Side-chain substitutions in an antibody Fv directed at a Bacillales acetyltransferase

The target is an acetyltransferase from Bacillales, possibly a single domain of the protein. Its site combines short stretches of strand with loops rich in charged and polar residues.

Target sequence: MFAVLKGALVFSVKTSSAGRLSRIAGKLSVKNKGELIIGRNVSFQGKPFPSSVSVEKGARLTIGDNVFFNYGLDIGCTHSITIGSNTIIGPMVNVIDSNFHPVDVEDRSRSKTIVIEENVWIGRGAVILPGVTVGAGSVVAAGSIVTRDIPPSVLAGGTPAKVIREIKVPGEWIRRYN

Starting Fv: VH: QVQLQESGPGLVAPSQSLSITCTVSGFSLTDYTINWVRQPPGKGLEWLGMIFHDGYKKYNSALKSRLSISKDNSKSQVFLKMNSLHTDDTARYYCARMERLVMDYWGQGTTLTVSS VL: DIVLTQSPASLSASVGETVTITCRASGNINNRLAWYQQKQGKSPQLLVYYATNLADGVPSRFSGSGSGTQYSLKINSLQPEDFGSYYCQHYYNYPSTFGGGTKLEIK

In silico complex, binder last:
């Protein structure tokens, strides 16, 4: 109850749109200079380590329904980040769509947009870099650095992350945080 | 600047094998997934399969037993191989780059005719 | 495998008219739907992704809509360059499949 009341109060002021039953436990810093859209039943943990969400001017962060963010979250949105419904984000995860300037010639055809699709599980300490799409139902192993797209319904991991194997989940199966 | 170009044999007899090469430029195969799609004359599009930036592959389940996709990153080439051809394999074959899980750039396609 | 059924299979319309093409999926694809345009003798080109998002450079007279199993592509104020074939594609799971296509012809 109190976490839901805290979520309602904070998000009514800090977001462009927020669904019902969203909650905050512990400390969450929200710095929204752009567009921040949050669905229903979105949970942010901010203890024992604070979580942070920033949306720069002209940027858009969209979060679906039933998304769980564990503590130590750092979302830095300077272009566009979408996080799909029923996705679980582990502790200390970074999602950064900041301009990444390569050592050599920039690939201007590559989108900087990050899309984490629905039913995804991002393991503790993973980093999601600009231009990455993580396909629906996939799992990113703890500590991974995701530099390129991950197909749907796979386990991927490593630095850089690569597909390890397929995951077998029914189409209606929904991840739940416990 | 992003370009894909398919090249293949044009005409092949039934029961033989097909090899089509997709040569890309303006981007690296270590950064992008390549899809293969075919289109029989006067008909719709059929997804054949794909090869991811890291070499992970997926195939159309109906064709999996006859189909192989591989690549050479250093040559910027992707290869489609298909065994045991029959006349129903007559089609235009395309390779396409994937961005956001959809095909944003397509090659011009190359026509394969399977005829005795 | 998820089957996409497009309708109509063919459609005649005049320049300036508004048309709608539909794509029905045999199972929920959660907006993982793309639309492609293929002009006669040319390669397909991406119009719409994620059901509603226009690809770069696509005129605003095109719009995608729908959710679940029912999707539509709408073309307002048809132009001469809009005639050709249109395909929907799902990318919810693999194998990915295309709809059967809709041929849009000048009346």
């Amino acid at each position: 109850m109190f976490a839901v009341l805290k979520g309602a109060l904070v998000f009514s002021v800090k977001t462009s749109s927020a669904g019902r039953l969203s909650r905050i436990a512990g400390k969450l810093s929200v710095k929204n200079k752009g567009e921040l859209i949050i669905g229903r039943n979105v949970s942010f943990q901010g203890k024992p380590f604070p979580s942070s969400v920033s949306v720069e001017k002209g940027a858009r962060l969209t979060i679906g329904d039933n998304v769980f963010f564990n503590y130590g979250l750092d979302i830095g949105c300077t272009h566009s980040i979408t996080i799909g419904s029923n996705t679980i984000i582990g502790p200390m995860v970074n999602v950064i769509d900041s301009n990444f300037h390569p050592v050599d010639v920039e690939d201007r055809s590559r989108s900087k947009t990050i899309v984490i699709e629905e039913n995804v599980w991002i393991g503790r300490g993973a980093v999601i870099l600009p231009g990455v799409t993580v396909g629906a139902g996939s799992v990113v192993a703890a500590g991974s650095i995701v530099t390129r797209d991950i197909p749907p319904s796979v386990l991927a991991g490593g630095t850089p992350a690569k597909v390890i194997r397929e995951i077998k989940v029914p189409g209606e199966w929904i991840r739940r945080y416990n | 600047q992003v370009q894909l170009q398919e090249s293949g044999p044009g005409l092949v007899a039934p029961s033989q094998s097909l090899s089509i090469t997709c040569t890309v430029s303006g981007f690296s195969l270590t950064d992008y997934t390549i899809n293969w799609v075919r289109q029989p004359p006067g008909k719709g599009l059929e997804w054949l399969g794909m090869i991811f930036h890291d070499g992970y592959k997926k195939y159309n389940s109906a064709l999996k037993s006859r189909l192989s996709i591989s690549k050479d990153n250093s040559k910027s080439q992707v290869f489609l191989k298909m065994n045991s051809l029959h006349t129903d394999d007559t089609a235009r074959y395309y390779c396409a780059r994937m961005e956001r899980l959809v095909m944003d750039y397509w090659g011009q396609g190359t026509t394969l005719t399977v005829s005795s | 495998d998820i089957v996409l059924t497009q309708s109509p299979a063919s459609l005649s319309a005049s320049v300036g008219e508004t048309v709608t093409i539909t794509c029905r999926a045999s199972g929920n694809i959660n907006n993982r739907l793309a639309w492609y345009q293929q002009k006669q003798g040319k390669s397909p080109q991406l119009l719409v992704y994620y059901a509603t998002n226009l690809a770069d450079g696509v005129p605003s007279r095109f719009s995608g809509s729908g959710s679940g199993t029912q999707y539509s592509l709408k073309i307002n104020s048809l132009q001469p360059e809009d005639f050709g074939s249109y395909y929907c594609q799902h990318y919810y799971n693999y194998p990915s499949t295309f709809g059967g296509g809709t041929k849009l012809e000048i009346k």

All structures and binding effects are computed, not measured. Numbering is sequential along each chain. Antibody residues are labelled VH or VL, and unlabelled residues belong to the target. Each mutant is compared with the parent, the best design up to that point.

The VH Glu99His mutant underperforms the parent in predicted binding. VH Glu99, in CDR-H3, hydrogen-bonds to the Ser111 backbone. With histidine there, the complex cannot be modelled reliably, so losing that bond is only a possible explanation.

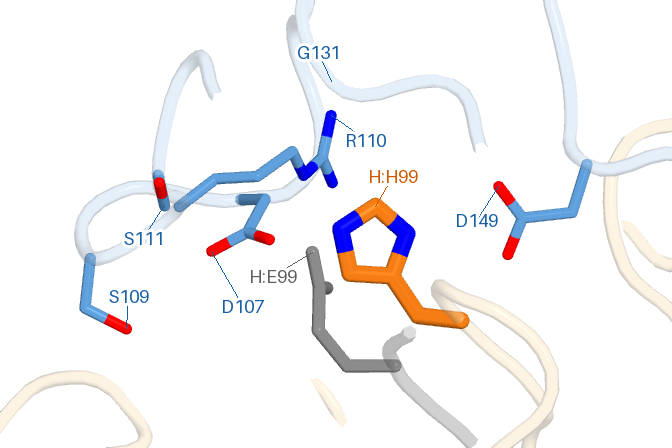
VH Glu99His near Arg110, Ser111 and Gly131, with the old side chain gray, the new one orange and target residues blue. The close-ups each come from a single predicted structure, whose polar contacts are dashed; the text goes by what most predictions agree on, which may be fewer bonds.

The predicted binding call for VH Tyr32Phe/Tyr56Arg is a loss. VH Tyr32, in CDR-H1, hydrogen-bonds to Asp107, while VH Tyr56, in CDR-H2, lies against Pro151, Val154 and Val163 and bonds to Glu166. Phenylalanine lacks the hydroxyl, and arginine brings charge to a largely nonpolar patch. Either could matter, but no dependable structure emerges.

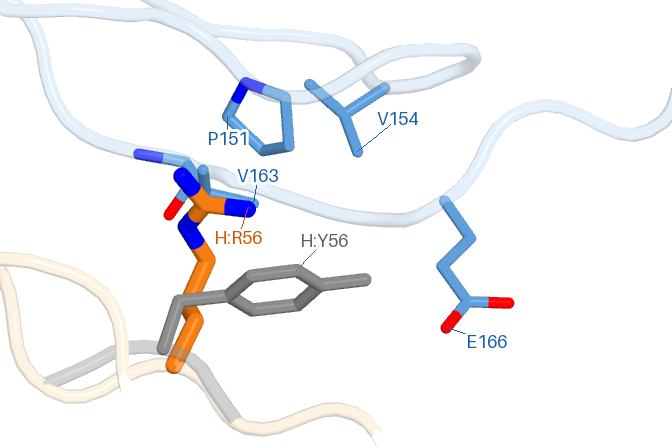
VH Tyr56Arg, laid onto the parent's pose, beside Pro151, Val154, Val163 and Glu166.

According to the model, VH Tyr32Asp/Lys58Arg probably lowers affinity. Aspartate would put a negative charge near Asp107, whereas arginine could in principle preserve the salt bridge from VH Lys58 to Glu166. Repulsion is plausible, although the binding mode is uncertain and neither substitution is tested alone.

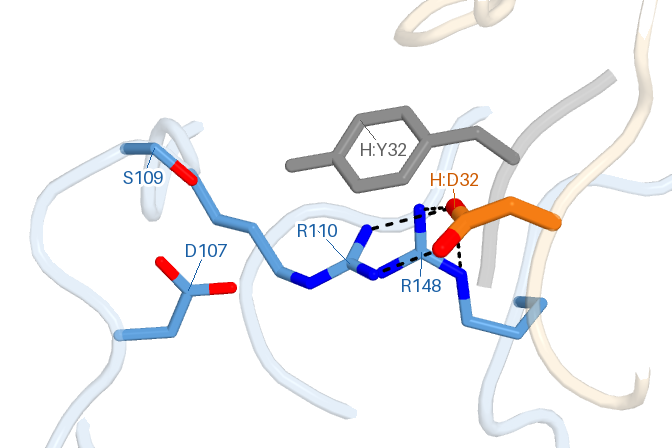
VH Tyr32Asp with Asp107, Ser109, Arg110 and Arg148.

The computed effect of VH Asp31Trp is unfavorable for binding. VH Asp31 rests against Arg148 and forms a salt bridge with it. The mutant has no convincing placement, but replacing a small acid with a bulky neutral ring necessarily removes that charge pairing, which may explain the loss.

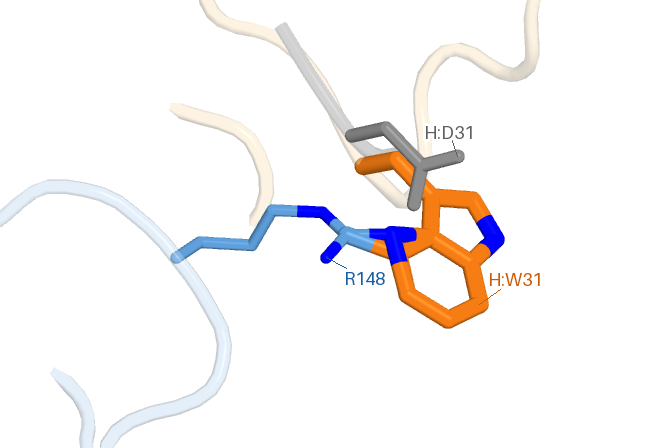
VH Asp31Trp beside Arg148.

Within CDR-H3, VH Glu99Ile/Arg100Ile decreases predicted affinity. VH Glu99 bonds to the Ser111 backbone, while VH Arg100 only grazes Ser111, Thr133 and Asp149. Isoleucine side chains cannot hydrogen-bond and may suit this polar surface poorly, though the mutant's contacts remain unresolved.

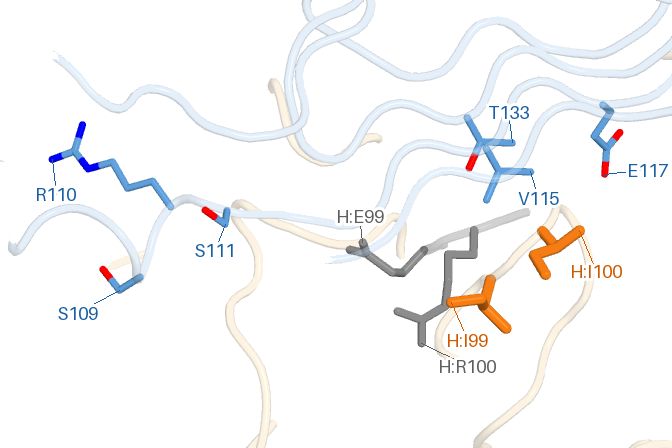
VH Glu99Ile/Arg100Ile near Arg110, Ser111 and Thr133.

VH Tyr56Met/Arg100His appears favorable to binding in the model and becomes the parent. Where arginine made only glancing contact, VH His100 nestles against Ser111, Thr113 and Gly131. It hydrogen-bonds to Ser111, Thr133 and the Thr113 backbone, and its own backbone bonds to Asp149. VH Met56 retains only the tyrosine's packing on Val163.

Nearby, VH Leu101 gains packing and a backbone bond with Asp149, and VL Tyr50 reaches Thr82. VH His53 loses its bond to the Asp149 backbone, VH Asp54 leaves Lys162, and VL Asn30 loses its bond to Glu118. A compact polar ring seems well matched to the target's hydroxyl groups, but the gain belongs to the pair of substitutions.

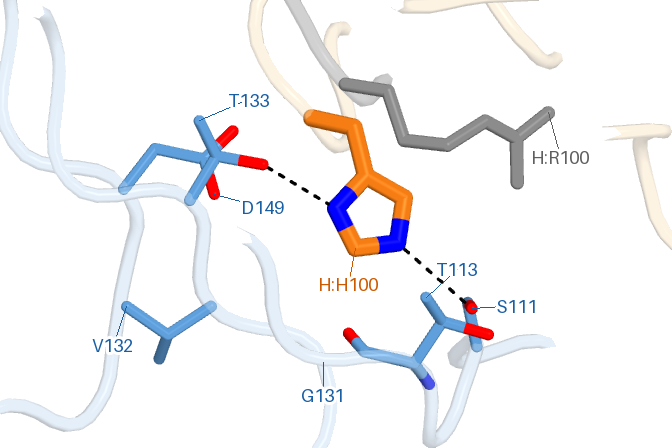
VH Arg100His among Ser111, Thr113, Gly131, Thr133 and Asp149.

In predicted binding, VH Asp31Gln/Lys58Asn falls far below the new parent. Neutral amides replace the residues that form salt bridges to Arg148 and Glu166. No trustworthy complex is obtained, but the result is consistent with a need for one or both charges.

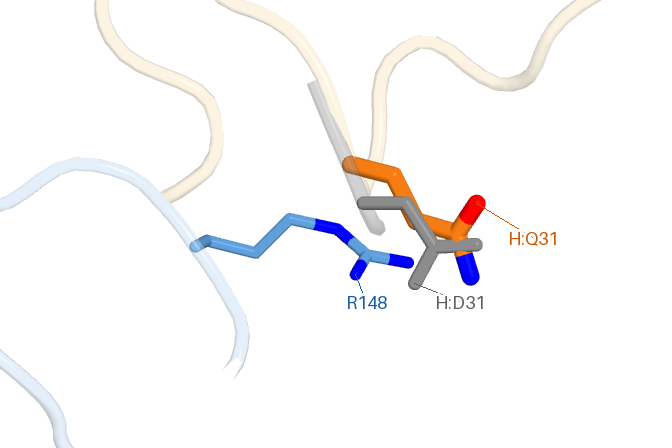
VH Asp31Gln beside Arg148.

For VL Tyr50Arg, the computed verdict is a loss. This CDR-L2 tyrosine covers Thr82, Val115 and Glu117 and hydrogen-bonds to Glu118. Arginine keeps the Val115 contact and forms salt bridges with both glutamates, while VL Tyr94 gains packing on Pro152. The ring's broad contact is apparently worth more than the added charge pairs, perhaps because VL Arg32 already engages those glutamates in the starting design.

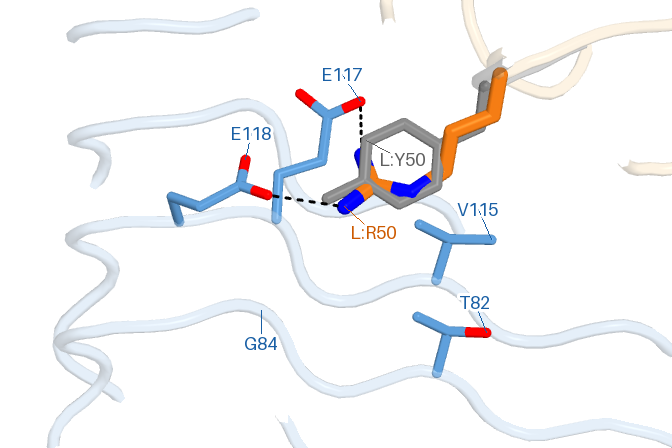
VL Tyr50Arg with Thr82, Val115, Glu117 and Glu118.

The model suggests that VH Asp54Gln with VL Tyr50Asn lowers affinity. VH Gln54 packs against Val163, which the aspartate scarcely reached, and VL Tyr94 again meets Pro152. VL Asn50, however, merely brushes Val115, giving up the tyrosine's packing and its bond to Glu118. That lost coverage is the likelier cause.

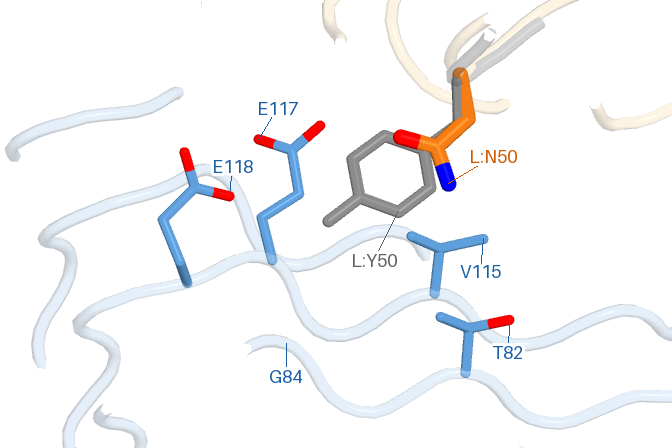
VL Tyr50Asn with Thr82, Val115, Glu117 and Glu118.

The predicted effect of VH His100Ser with VL Tyr49Asn is strongly unfavorable. Serine is probably too short to reproduce the histidine's bonds and packing around Thr113 and Thr133. VL Tyr49, a framework residue, only skirts Ser111, Thr113 and Val115, but might support neighboring loops. The mutant cannot be positioned with confidence, and the two effects cannot be separated.

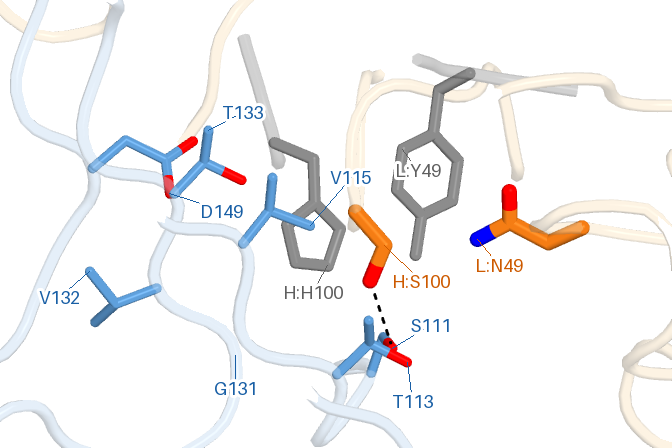
VH His100Ser and VL Tyr49Asn near Ser111, Thr113, Val115 and Thr133.

Within CDR-L2, VL Asn53Ser sharply decreases predicted affinity. The asparagine makes only faint contact with Thr82, Thr113 and Val115, and the mutant yields no reliable arrangement. The contacts do not explain so large a loss.

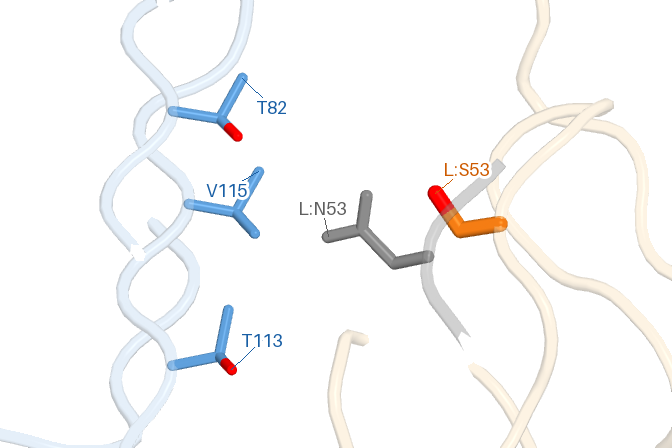
VL Asn53Ser near Thr82, Thr113 and Val115.

Placed in the current parent, VH Glu99His seems favorable to predicted binding and is carried forward. Histidine keeps the glutamate's bond to the Ser111 backbone and its packing on Arg110, while trading packing on Ser111 for Gly131. VH His100 lets go of Ser111, and VH Leu101 loses its backbone bond to Asp149, so the contacts show no obvious net gain. The same substitution was unfavorable in the starting design. Its value thus depends on VH Tyr56Met/Arg100His, perhaps because the adjacent histidine seats the loop differently.

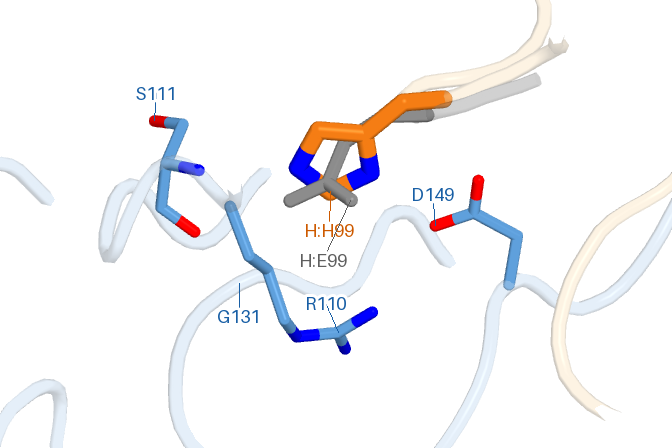
VH Glu99His with Arg110, Ser111, Gly131 and Asp149.

The mutant combining VH Tyr32Asn and VL Tyr50Lys greatly underperforms this parent in modelled binding. VH Asn32 bonds to Arg110, whereas the tyrosine bonded to Asp107. VL Lys50 hardly reaches Thr82, Val115 or Glu118, surrendering the ring's packing and hydrogen bond. New CDR-H2 contacts with Arg148 and Val163 evidently do not compensate. The result again suggests that VL position 50 needs its ring, although VH Asn32 may contribute.

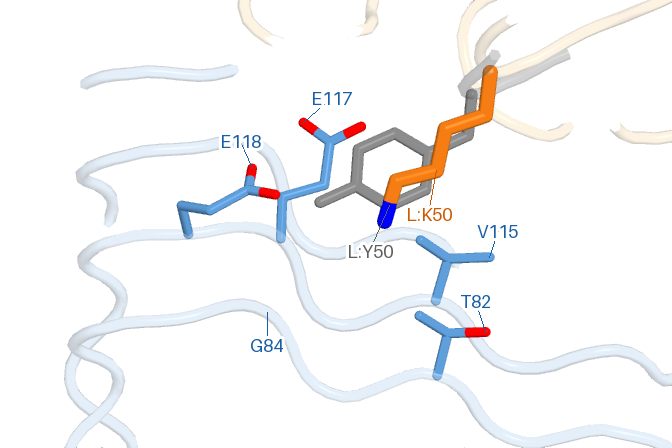
VL Tyr50Lys with Thr82, Val115, Glu117 and Glu118.

The predicted call for VH Tyr32Trp/His53Tyr is a gain, and this mutant becomes the parent. VH Trp32 gives up the bond to Asp107 and only lightly touches that residue and Arg110. VH His53 had no stable contact left, whereas the longer tyrosine hydrogen-bonds to the Asp149 backbone. VL Asp56 also comes to rest on Ser111. The restored backbone bond is a plausible source of the gain, though neither substitution is isolated.

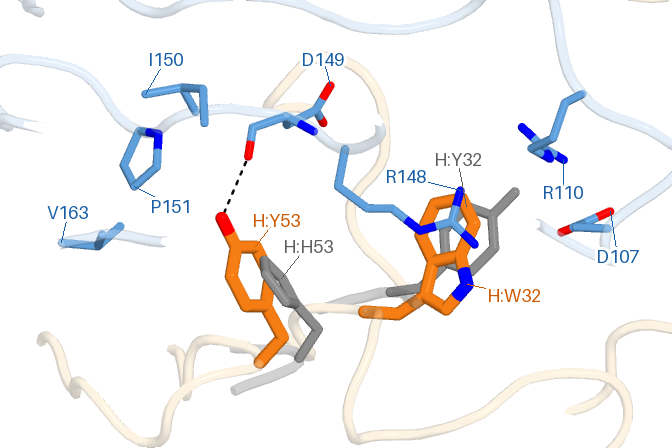
VH Tyr32Trp/His53Tyr near Asp107, Arg110, Arg148 and Asp149.

By the model's estimate, VH Arg97Tyr probably lowers affinity. The arginine, at the base of CDR-H3, has no persistent target contact in this parent. Tyrosine adds a hydrogen bond to Arg110, and VH His100 regains its bond to Ser111. These contacts do not account for the loss, which might instead reflect a role for arginine in shaping the loop.

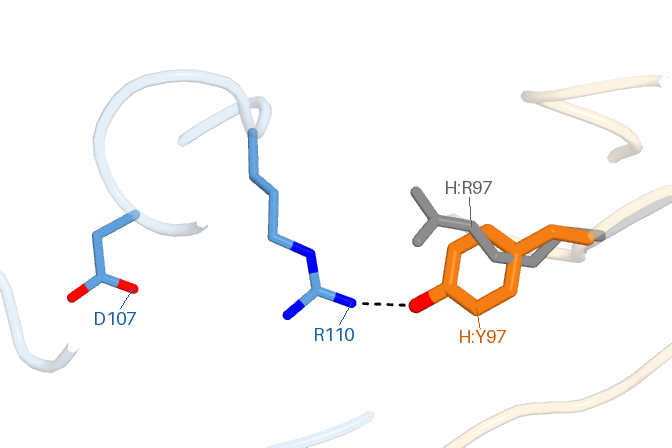
VH Arg97Tyr near Asp107 and Arg110.

The best design therefore carries VH Tyr32Trp/His53Tyr/Tyr56Met/Glu99His/Arg100His with VL unchanged. Its predicted binding is far better than that of the starting Fv, and its interface is modelled with confidence.

Final Fv: VH: QVQLQESGPGLVAPSQSLSITCTVSGFSLTDWTINWVRQPPGKGLEWLGMIFYDGMKKYNSALKSRLSISKDNSKSQVFLKMNSLHTDDTARYYCARMHHLVMDYWGQGTTLTVSS VL: DIVLTQSPASLSASVGETVTITCRASGNINNRLAWYQQKQGKSPQLLVYYATNLADGVPSRFSGSGSGTQYSLKINSLQPEDFGSYYCQHYYNYPSTFGGGTKLEIK

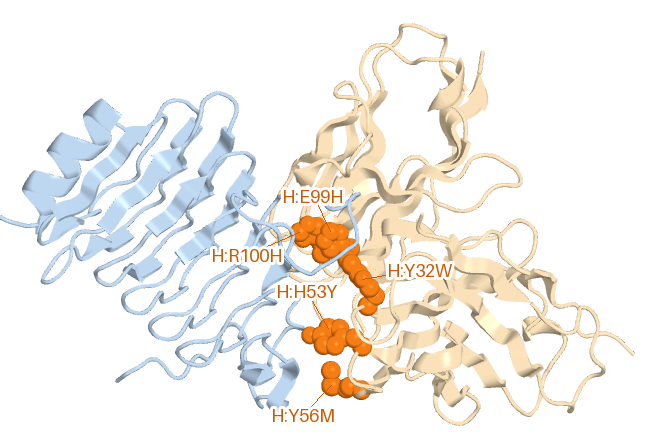
The final complex, with the target pale blue, the Fv pale orange and side chains that differ from the start shown as orange spheres.

For this target, the predictions favor compact polar rings in CDR-H3. VH His100 packs against Thr113, Gly131 and Val132 and bonds to Thr133. VH His99, helpful only after VH Tyr56Met/Arg100His, lies on Arg110 and bonds to the Gly131 backbone. Nonpolar VH Leu101 covers Thr133 and Asp149. In CDR-H2, the favored design has aromatic VH Phe52 on Pro151, the hydrogen-bonding VH Tyr53 at the Asp149 backbone, and VH Met56 and positively charged VH Lys58 at Glu166. The light chain supplies the aromatic VL Tyr50 across Thr82, Val115 and Glu117, and the positive VL Arg32 for Glu117 and Glu118.

The predictions disfavor exchanging VL Tyr50 for a basic or small polar residue, placing isoleucines at both VH positions 99 and 100, and removing the acid at VH position 31. They also favor retaining VL Asn53 and VH Arg97, despite how little either touches the target. Added salt bridges or hydrogen bonds do not by themselves ensure better predicted binding, and a substitution that is unfavorable in one parent can be favorable once its surroundings change.